# Side-chain swaps in a minibinder against the D14 protein

The target was the D14 protein from Demerecviridae.

Target sequence: MTDSRDKGKRGEYLVRDILIEKTGLNWERVPGSGAFGASHGLKGDIYLPISSGKMSKFTIEVKWYQDEQLTSNIMKATSSTLDKWLDQTYREAREMNARPMLVFKKDRGNWLVAIDSEDAEAINPNIATHITYLKNSRAVRIYDFKEFLDAITTEDLLK

Starting minibinder sequence: SQREMVQYAKGYVNWLKGLIKDKAYTRKELKKLYKEAKEADEYMKKLYKRMKKAGSSEELFKLHKEVRKELRETIKVMKKILKED

Predicted complex (target, then binder):
């Protein structure tokens, strides 16, 4: 029986490994106490250790759920699961004085990345396919995660 | 900036201290954090040298010294926990 915390933890390691592969930096997973992490200074799921000598521009949140979250429900006025994930991601980024990045997928799907449209415009990745999601007074740009990482420089992810 | 990195290191040390106090770790996780904390201490040593070359403020040197002291104390606590069976 798979605990939802175990699936979340596995997803975090997978995203960490993708980030390491694509950037060459030693990204790490924040250890598993969400309540603890919130009270003690590190937010998000993935960070760069101090030994890297670099700081991430983004607070990175990872979500892995069974079902697709890019459905017609995101078009309704009521809060969708994706909306709740974005609410958390934006809140945590503010707490870290960083920019929001949500990395998410359904079972058997590709990882997707959502960042604020302002950050997407500043980075300006050369990617033809994306979603722009305007809701709750925020504009969010969504790309395929690996395609996004292939289209940017590592410096685009750093302060 | 060097100031941002020192401030980030302060947050990291506070996080480690809280994690240890609350025993919010497995032994495997603590071993990994211990290794990572030692690497962070080596980085703080290199950062000090860069701060000297750059002529950083007395305030920033004081903060760096305080943060590194707390980091080293935390490393000692982790080492003691890991040696106890």
């Amino acid at each position: 029986m798979t605990d939802s915390r175990d699936k979340g933890k596995r997803g975090e390691y997978l995203v960490r490994d993708i980030l390491i592969e694509k950037t060459g930096l030693n990204w790490e997973r924040v250890p598993g106490s969400g309540a603890f992490g919130a009270s003690h200074g590190l937010k998000g799921d993935i960070y760069l250790p101090i030994s890297s000598g670099k700081m991430s521009k983004f607070t990175i949140e990872v979500k892995w759920y069974q079902d697709e979250q890019l459905t017609s429900n995101i078009m309704k006025a009521t809060s969708s699961t994706l909306d709740k994930w974005l609410d958390q991601t934006y809140r945590e980024a503010r707490e870290m004085n960083a920019r929001p990045m949500l990395v998410f997928k359904k079972d058997r799907g590709n990882w997707l990345v959502a960042i604020d449209s302002e950050d997407a415009e500043a980075i300006n990745p050369n990617i033809a396919t994306h979603i722009t999601y305007l809701k709750n007074s925020r504009a969010v740009r969504i790309y395929d995660f690996k395609e996004f990482l292939d289209a940017i420089t590592t410096e685009d992810l750093l302060k | 900036s060097q100031r941002e990195m020192v401030q980030y290191a302060k947050g990291y040390v506070n996080w480690l201290k809280g994690l240890i106090k609350d025993k919010a770790y497995t032994r495997k996780e603590l071993k990994k954090l211990y290794k990572e904390a030692k690497e962070a201490d080596e980085y703080m040593k290199k950062l000090y040298k860069r701060m000297k070359k750059a002529g950083s403020s007395e305030e920033l040197f004081k903060l760096h010294k305080e943060v590194r002291k707390e980091l080293r104390e935390t490393i000692k606590v982790m080492k003691k926990i890991l040696k106890e069976d």

Every structure and outcome below reflects a computed view of the interface, not a laboratory measurement.

## A9W, L19T and D22I

The first variant combined A9W, L19T and D22I and was strongly disfavored by the calculation relative to its parent, the starting design. On binder helix 1, Leu19 had rested against target Pro31 and Phe36, while Ala9 and Asp22 had only grazed the target. The variant could not be placed reliably, so its contacts were unknown. A shorter side chain at position 19 or crowding by tryptophan near target Ile50 may have contributed.

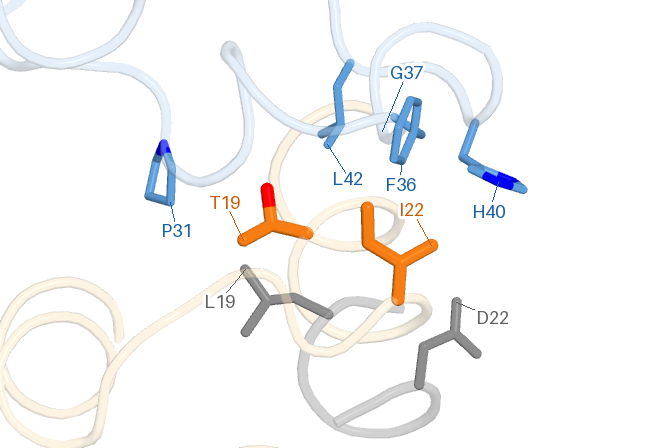
L19T and D22I near target Pro31, Phe36 and His40, with old side chains in gray, new ones in orange and target residues in blue. These views use one predicted model apiece and draw its polar contacts as dashes; the text follows the consensus of the predictions, so the two can differ.

## E36L, A40M and Y43L

Swapping three helix 2 residues, E36L, A40M and Y43L, brought a large predicted loss. In the parent, Glu36 formed a hydrogen bond with target Tyr47, Ala40 lay against target Ile50, and Tyr43 covered target Ile50, Ser51 and Gly53. No dependable binding arrangement emerged. Leucine's side chain cannot supply that hydrogen bond, and methionine may have been too long for the space alanine occupied.

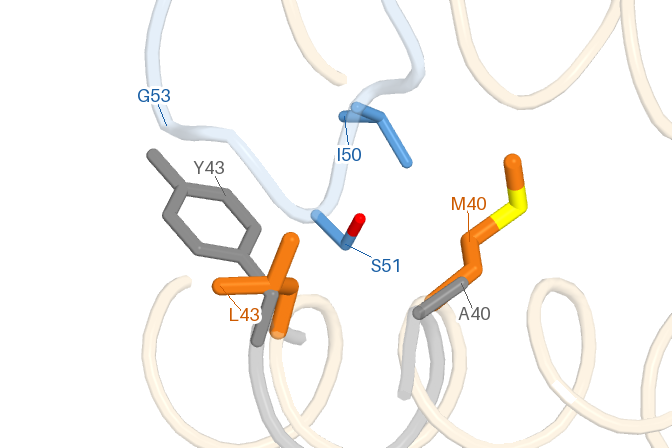
Y43L and A40M beside target Ile50, Ser51 and Gly53.

## A24I and E39N

With A24I and E39N, the predicted effect was neutral, and the parent was retained. Isoleucine at binder loop position 24 met target Phe36, as alanine had. On helix 2, Asn39 only brushed target Ser51, like the glutamate before it. Neither added bulk nor the removal of a charge appeared to matter at these sites.

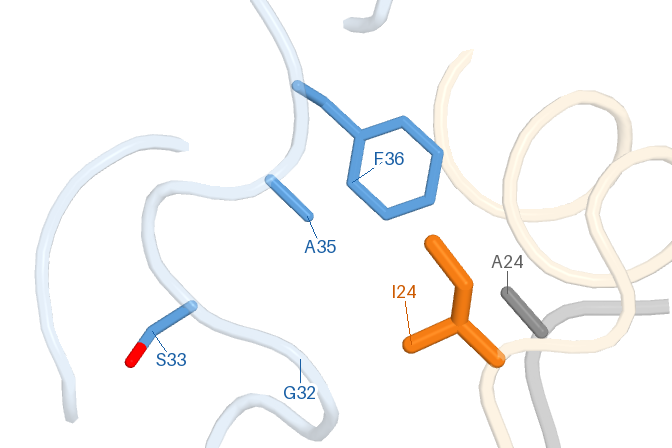
A24I with target Gly32, Ser33, Ala35 and Phe36.

## Y8F and E39Y

Y8F and E39Y left the modelled interface about as favorable as the parent's and were not kept. On helix 1, Tyr8 had formed a hydrogen bond to the backbone of target Leu48 and touched target Ile50 and Met55. Phe8, lacking the hydroxyl, lay among target Leu42, Ile50 and Met96, and these nonpolar contacts may have offset the missing bond. Binder Tyr39 scarcely reached target Ser51, which lost its contact with binder Tyr43.

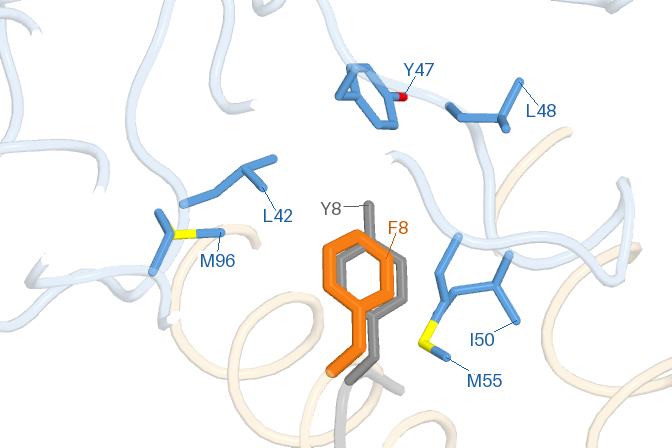
Y8F among target Leu42, Leu48, Ile50, Met55 and Met96.

## A40V and Y43R

The pair A40V and Y43R was predicted to destabilize the complex greatly. Both original helix 2 residues had touched target Ile50, and the variant had no trustworthy placement. Branched valine may have crowded that isoleucine, or flexible, charged arginine may have covered it less well than an aromatic ring.

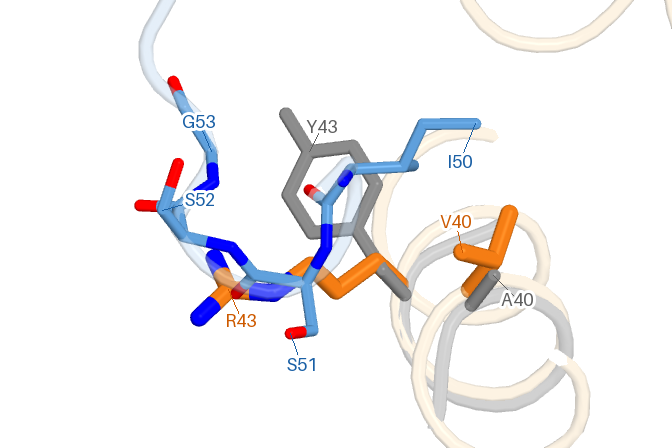
Y43R and A40V, overlaid on the parent's pose, near target Ile50, Ser51 and Gly53.

## G18T, D22L and A40F

For G18T, D22L and A40F, the predicted effect was strongly negative. Gly18 and Asp22 on helix 1 had only skirted target Phe36 and His40, whereas Ala40 had sat directly against target Ile50. A clash from replacing its methyl group with a much larger side chain was plausible, but the variant's position was too uncertain to confirm one.

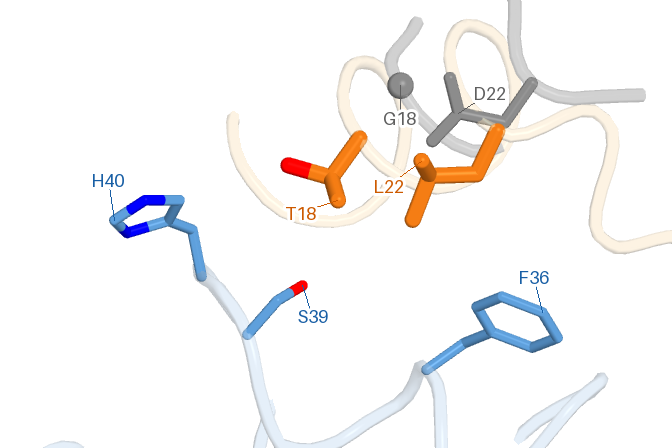
G18T and D22L beside target Phe36, Ser39 and His40.

## M5Q and E29Y

The calculation heavily disfavored M5Q with E29Y. Met5 on helix 1 had lain along target Gly53, Lys54 and Met55, while Glu29 on helix 2 had made glancing contact with target Lys9, Arg29 and Gly32. No reliable complex was obtained. Polar glutamine may have been a poor substitute for methionine, and tyrosine removed a potentially useful negative charge near basic target residues.

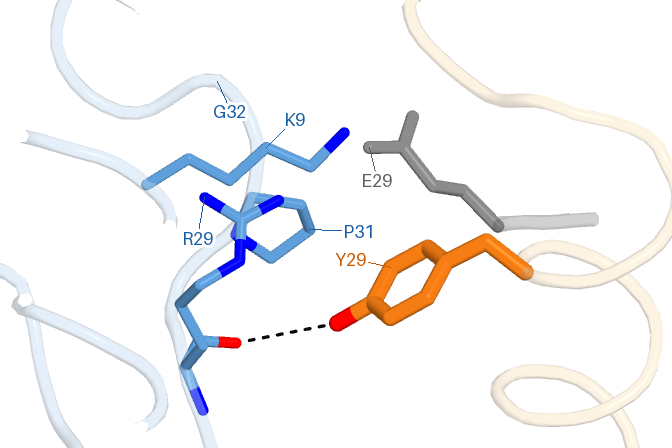
E29Y near target Lys9, Arg29, Pro31 and Gly32.

## A9L, E36G and A40D

A variant carrying A9L, E36G and A40D suffered a large predicted loss. The parent's Ala9 had been at the edge of target Ile50, Ala40 against it, and Glu36 bonded to target Tyr47. The new contacts could not be established. Glycine removed the bonding side chain and tends to weaken helices, while aspartate would have put a charge beside the nonpolar isoleucine.

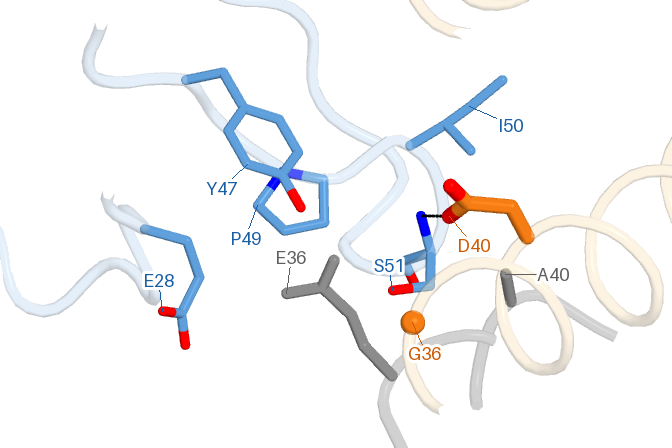
A40D and E36G with target Glu28, Tyr47, Pro49 and Ile50.

## E4Q, E36D and Y43L

After E4Q, E36D and Y43L, the modelled interface deteriorated severely. Glu4 on helix 1 had touched target Met55, but whether glutamine did so was unknown because the binder's placement was unresolved. Aspartate kept the charge at position 36 yet may have fallen short of target Tyr47, and leucine may have covered less of the target than Tyr43.

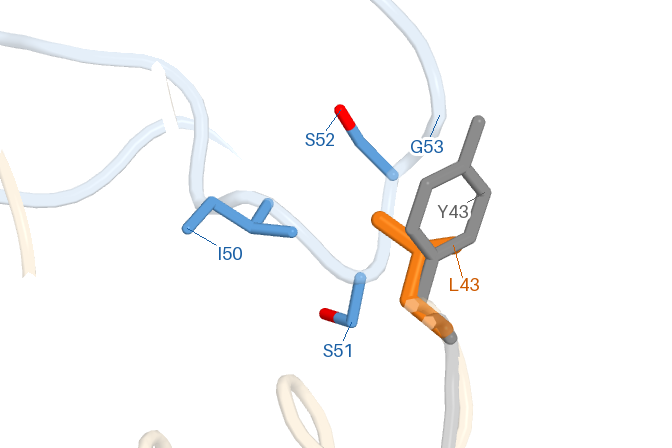
Y43L, overlaid on the parent's pose, beside target Ile50, Ser51 and Gly53.

## M5Y and Y43F

M5Y together with Y43F was disfavored by the calculation. Binder Tyr5 gained a hydrogen bond to the backbone of target Gly53 and kept contact with target Met55, but not Lys54. Binder Phe43 retained target Ile50 and Gly53 while losing Ser51. Binder Tyr12 and Ala40 also came away from target Ile50, suggesting that the new bond did not repay the lost packing.

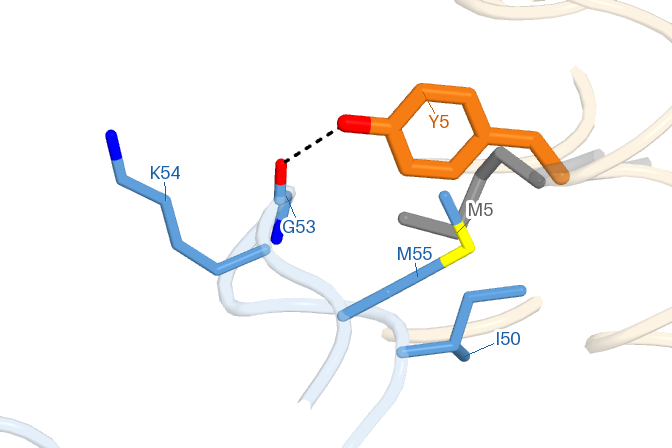
M5Y next to target Ile50, Gly53, Lys54 and Met55.

## M5W and Y43L

Combining M5W with Y43L also had a negative predicted effect. Trp5 touched the same target residues as methionine, whereas Leu43 kept only target Ser51, giving up Ile50 and Gly53. Elsewhere, binder Trp15 lost target Phe36 and binder Leu33 lost target Pro31. These losses apparently outweighed any relief from binder Glu36 moving away from the similarly charged target Glu28.

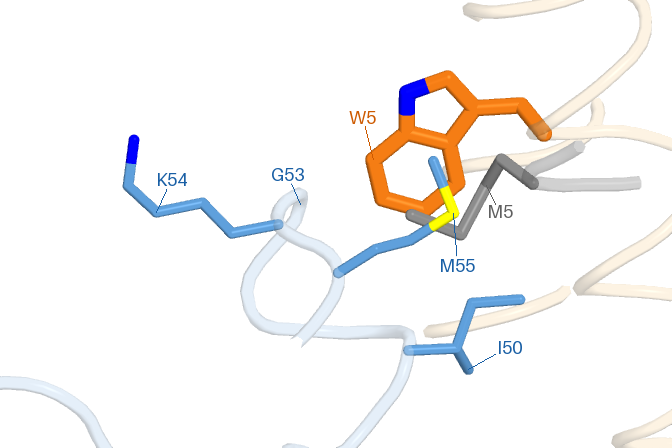
M5W alongside target Ile50, Gly53, Lys54 and Met55.

## M5F and G11F

Two helix 1 swaps, M5F and G11F, produced a large predicted gain, and this variant became the parent. Phe5 preserved the contacts with target Gly53, Lys54 and Met55 and also reached Ile50. Gly11 had made no consistent contact, but Phe11 settled against target Gly41 and Met96. Binder Tyr8 now met target Met96 too, and binder Glu36 lay against target Tyr47, clear of Glu28.

The rings probably buried more nonpolar surface, and replacing glycine may have steadied the helix. Neither swap was tested alone, so the gain could not be divided between them.

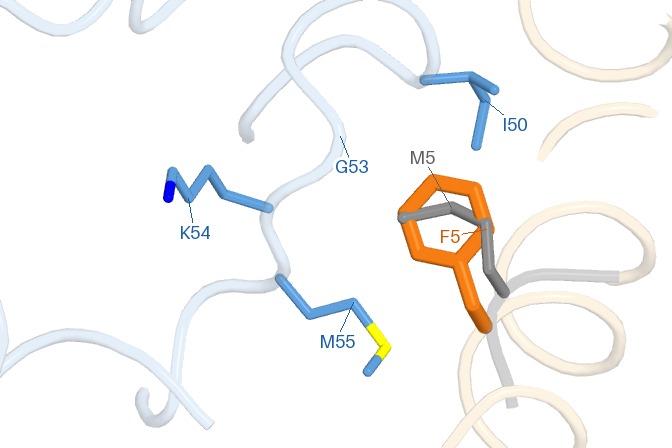
M5F with target Ile50, Gly53, Lys54 and Met55.

## S1R, Y8N and N14M

On the new parent, S1R, Y8N and N14M were predicted to destabilize the complex substantially. Asn8 kept target Met55 but lost Ile50, Met96 and the bond to the Leu48 backbone. Binder Phe5 also lost target Ile50, and binder Glu36 stopped packing against target Tyr47 and Pro49 and again approached Glu28. The terminal Arg1 had no lasting contact, while Met14 on helix 1 gained target His40. The small, polar residue at position 8 seemed the likeliest cause.

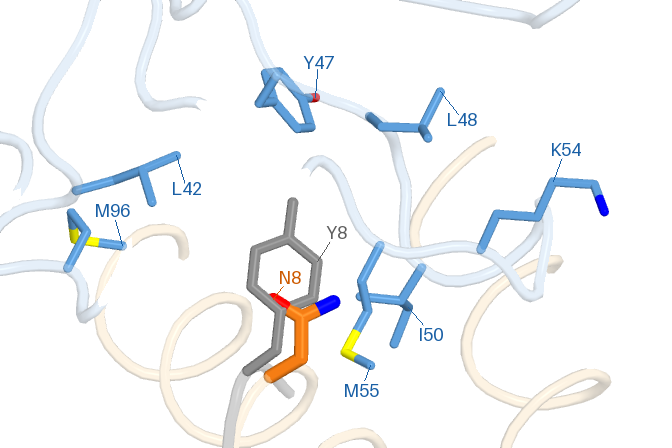
Y8N among target Leu48, Ile50, Met55 and Met96.

## F11P, E36G and A40S

With F11P, E36G and A40S, the modelled interface deteriorated sharply. Pro11 lost target Met96 and only grazed Gly41 and Leu42, while Gly36 gave up target Tyr47 and Pro49. Ser40 still touched target Ile50. Binder Phe5, Tyr8 and Tyr43 lost target Lys54, Met96 and Ile50, respectively. A new bond from binder Tyr8 to the target Ser56 backbone and contact between binder Ala9 and target Ile50 evidently did not compensate. Proline and glycine may also have disturbed their helices.

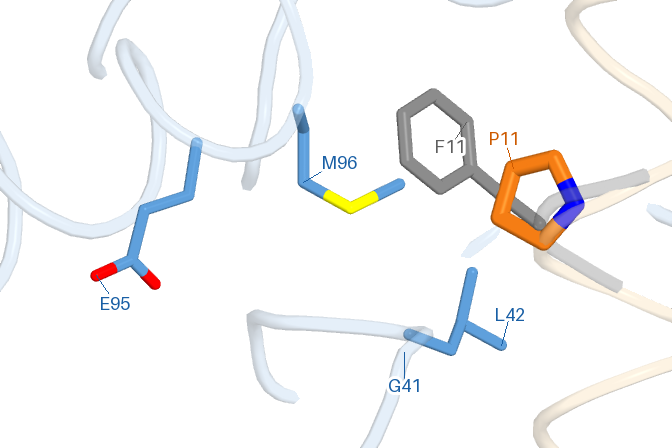
F11P near target Gly41, Leu42, Glu95 and Met96.

## F5A and Y8M

The swaps F5A and Y8M gave a large predicted loss. Where Phe5 had spanned target Ile50 and Gly53 to Met55, alanine hardly reached Met55. Binder Met8 retained only target Met96, losing Ile50, Met55 and the Leu48 hydrogen bond. Removing both rings probably left this nonpolar patch poorly covered, even though both replacements were hydrophobic.

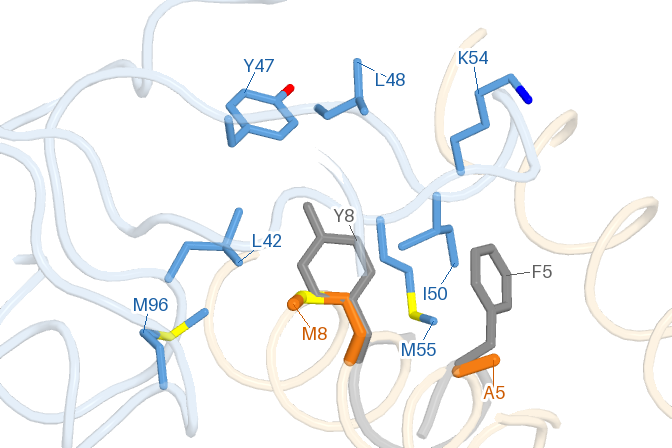
Y8M and F5A beside target Leu48, Ile50, Met55 and Met96.

## N14D, W15F and L63M

The variant with N14D, W15F and L63M was favored by the calculation, and all three swaps were kept. On helix 1, Phe15 retained tryptophan's contacts with target Val30, Pro31, Gly41 and Leu42, but not Phe36 or Tyr47. Binder Leu19 and Ala24 also lost target Phe36. Asp14, like asparagine, stayed marginal near target Gly41, and position 63 on helix 3 made no persistent contact before or after. The contacts did not explain the gain.

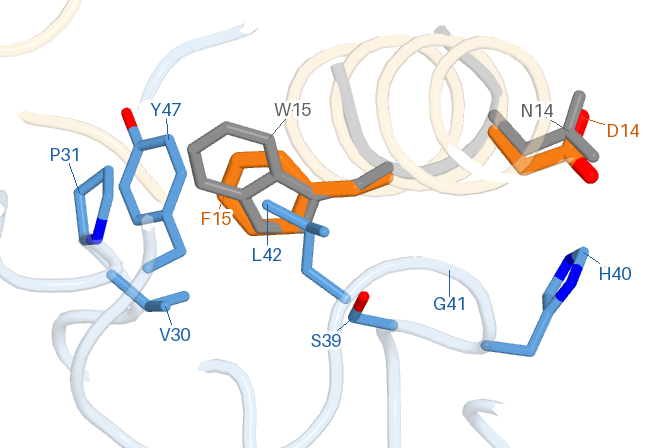
W15F and N14D with target Val30, Pro31, His40, Gly41 and Leu42.

## The design carrying M5F, G11F, N14D, W15F and L63M

This last variant was the best overall, with a confidently modelled interface and a large predicted gain over the starting design.

Final sequence: SQREFVQYAKFYVDFLKGLIKDKAYTRKELKKLYKEAKEADEYMKKLYKRMKKAGSSEELFKMHKEVRKELRETIKVMKKILKED

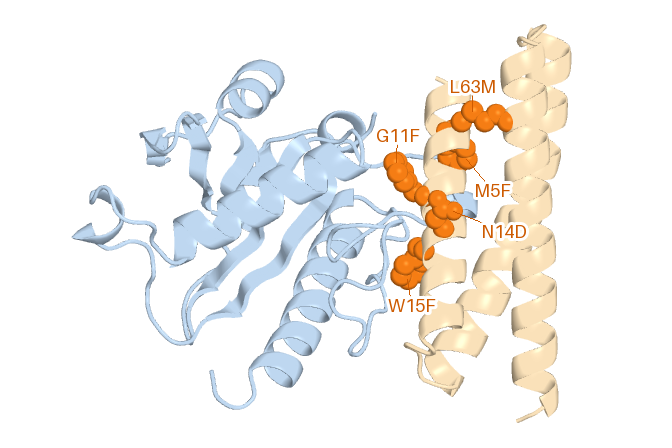
The whole final complex, with the target in pale blue, the binder in pale orange and side chains that differ from the start as orange spheres.

The predictions favored an aromatic face on binder helix 1. Phe5, Tyr8, Phe11 and Tyr12 together covered the surface around target Ile50, Met55 and Met96, while Phe15 and Leu19 met the region around target Pro31. Position 8 appeared to need a ring more than a hydroxyl. At position 5, phenylalanine accompanied a gain, whereas tyrosine and tryptophan accompanied losses, although both were paired with swaps of Tyr43. Contact with target Phe36 appeared dispensable.

On helix 2, the favored design kept Glu36 bonded to target Tyr47, with small Ala40 and aromatic Tyr43 against target Ile50. Binder Glu29 and Lys32 formed salt bridges with target Arg29 and Glu28, respectively. Every variant that altered position 36, 40 or 43 was disfavored, though always with more than one swap present. Within that limit, the predictions favored preserving those three residues and avoiding small or polar side chains at positions 5 and 8, bulk or charge at position 40, and new glycine or proline in the contacting helices.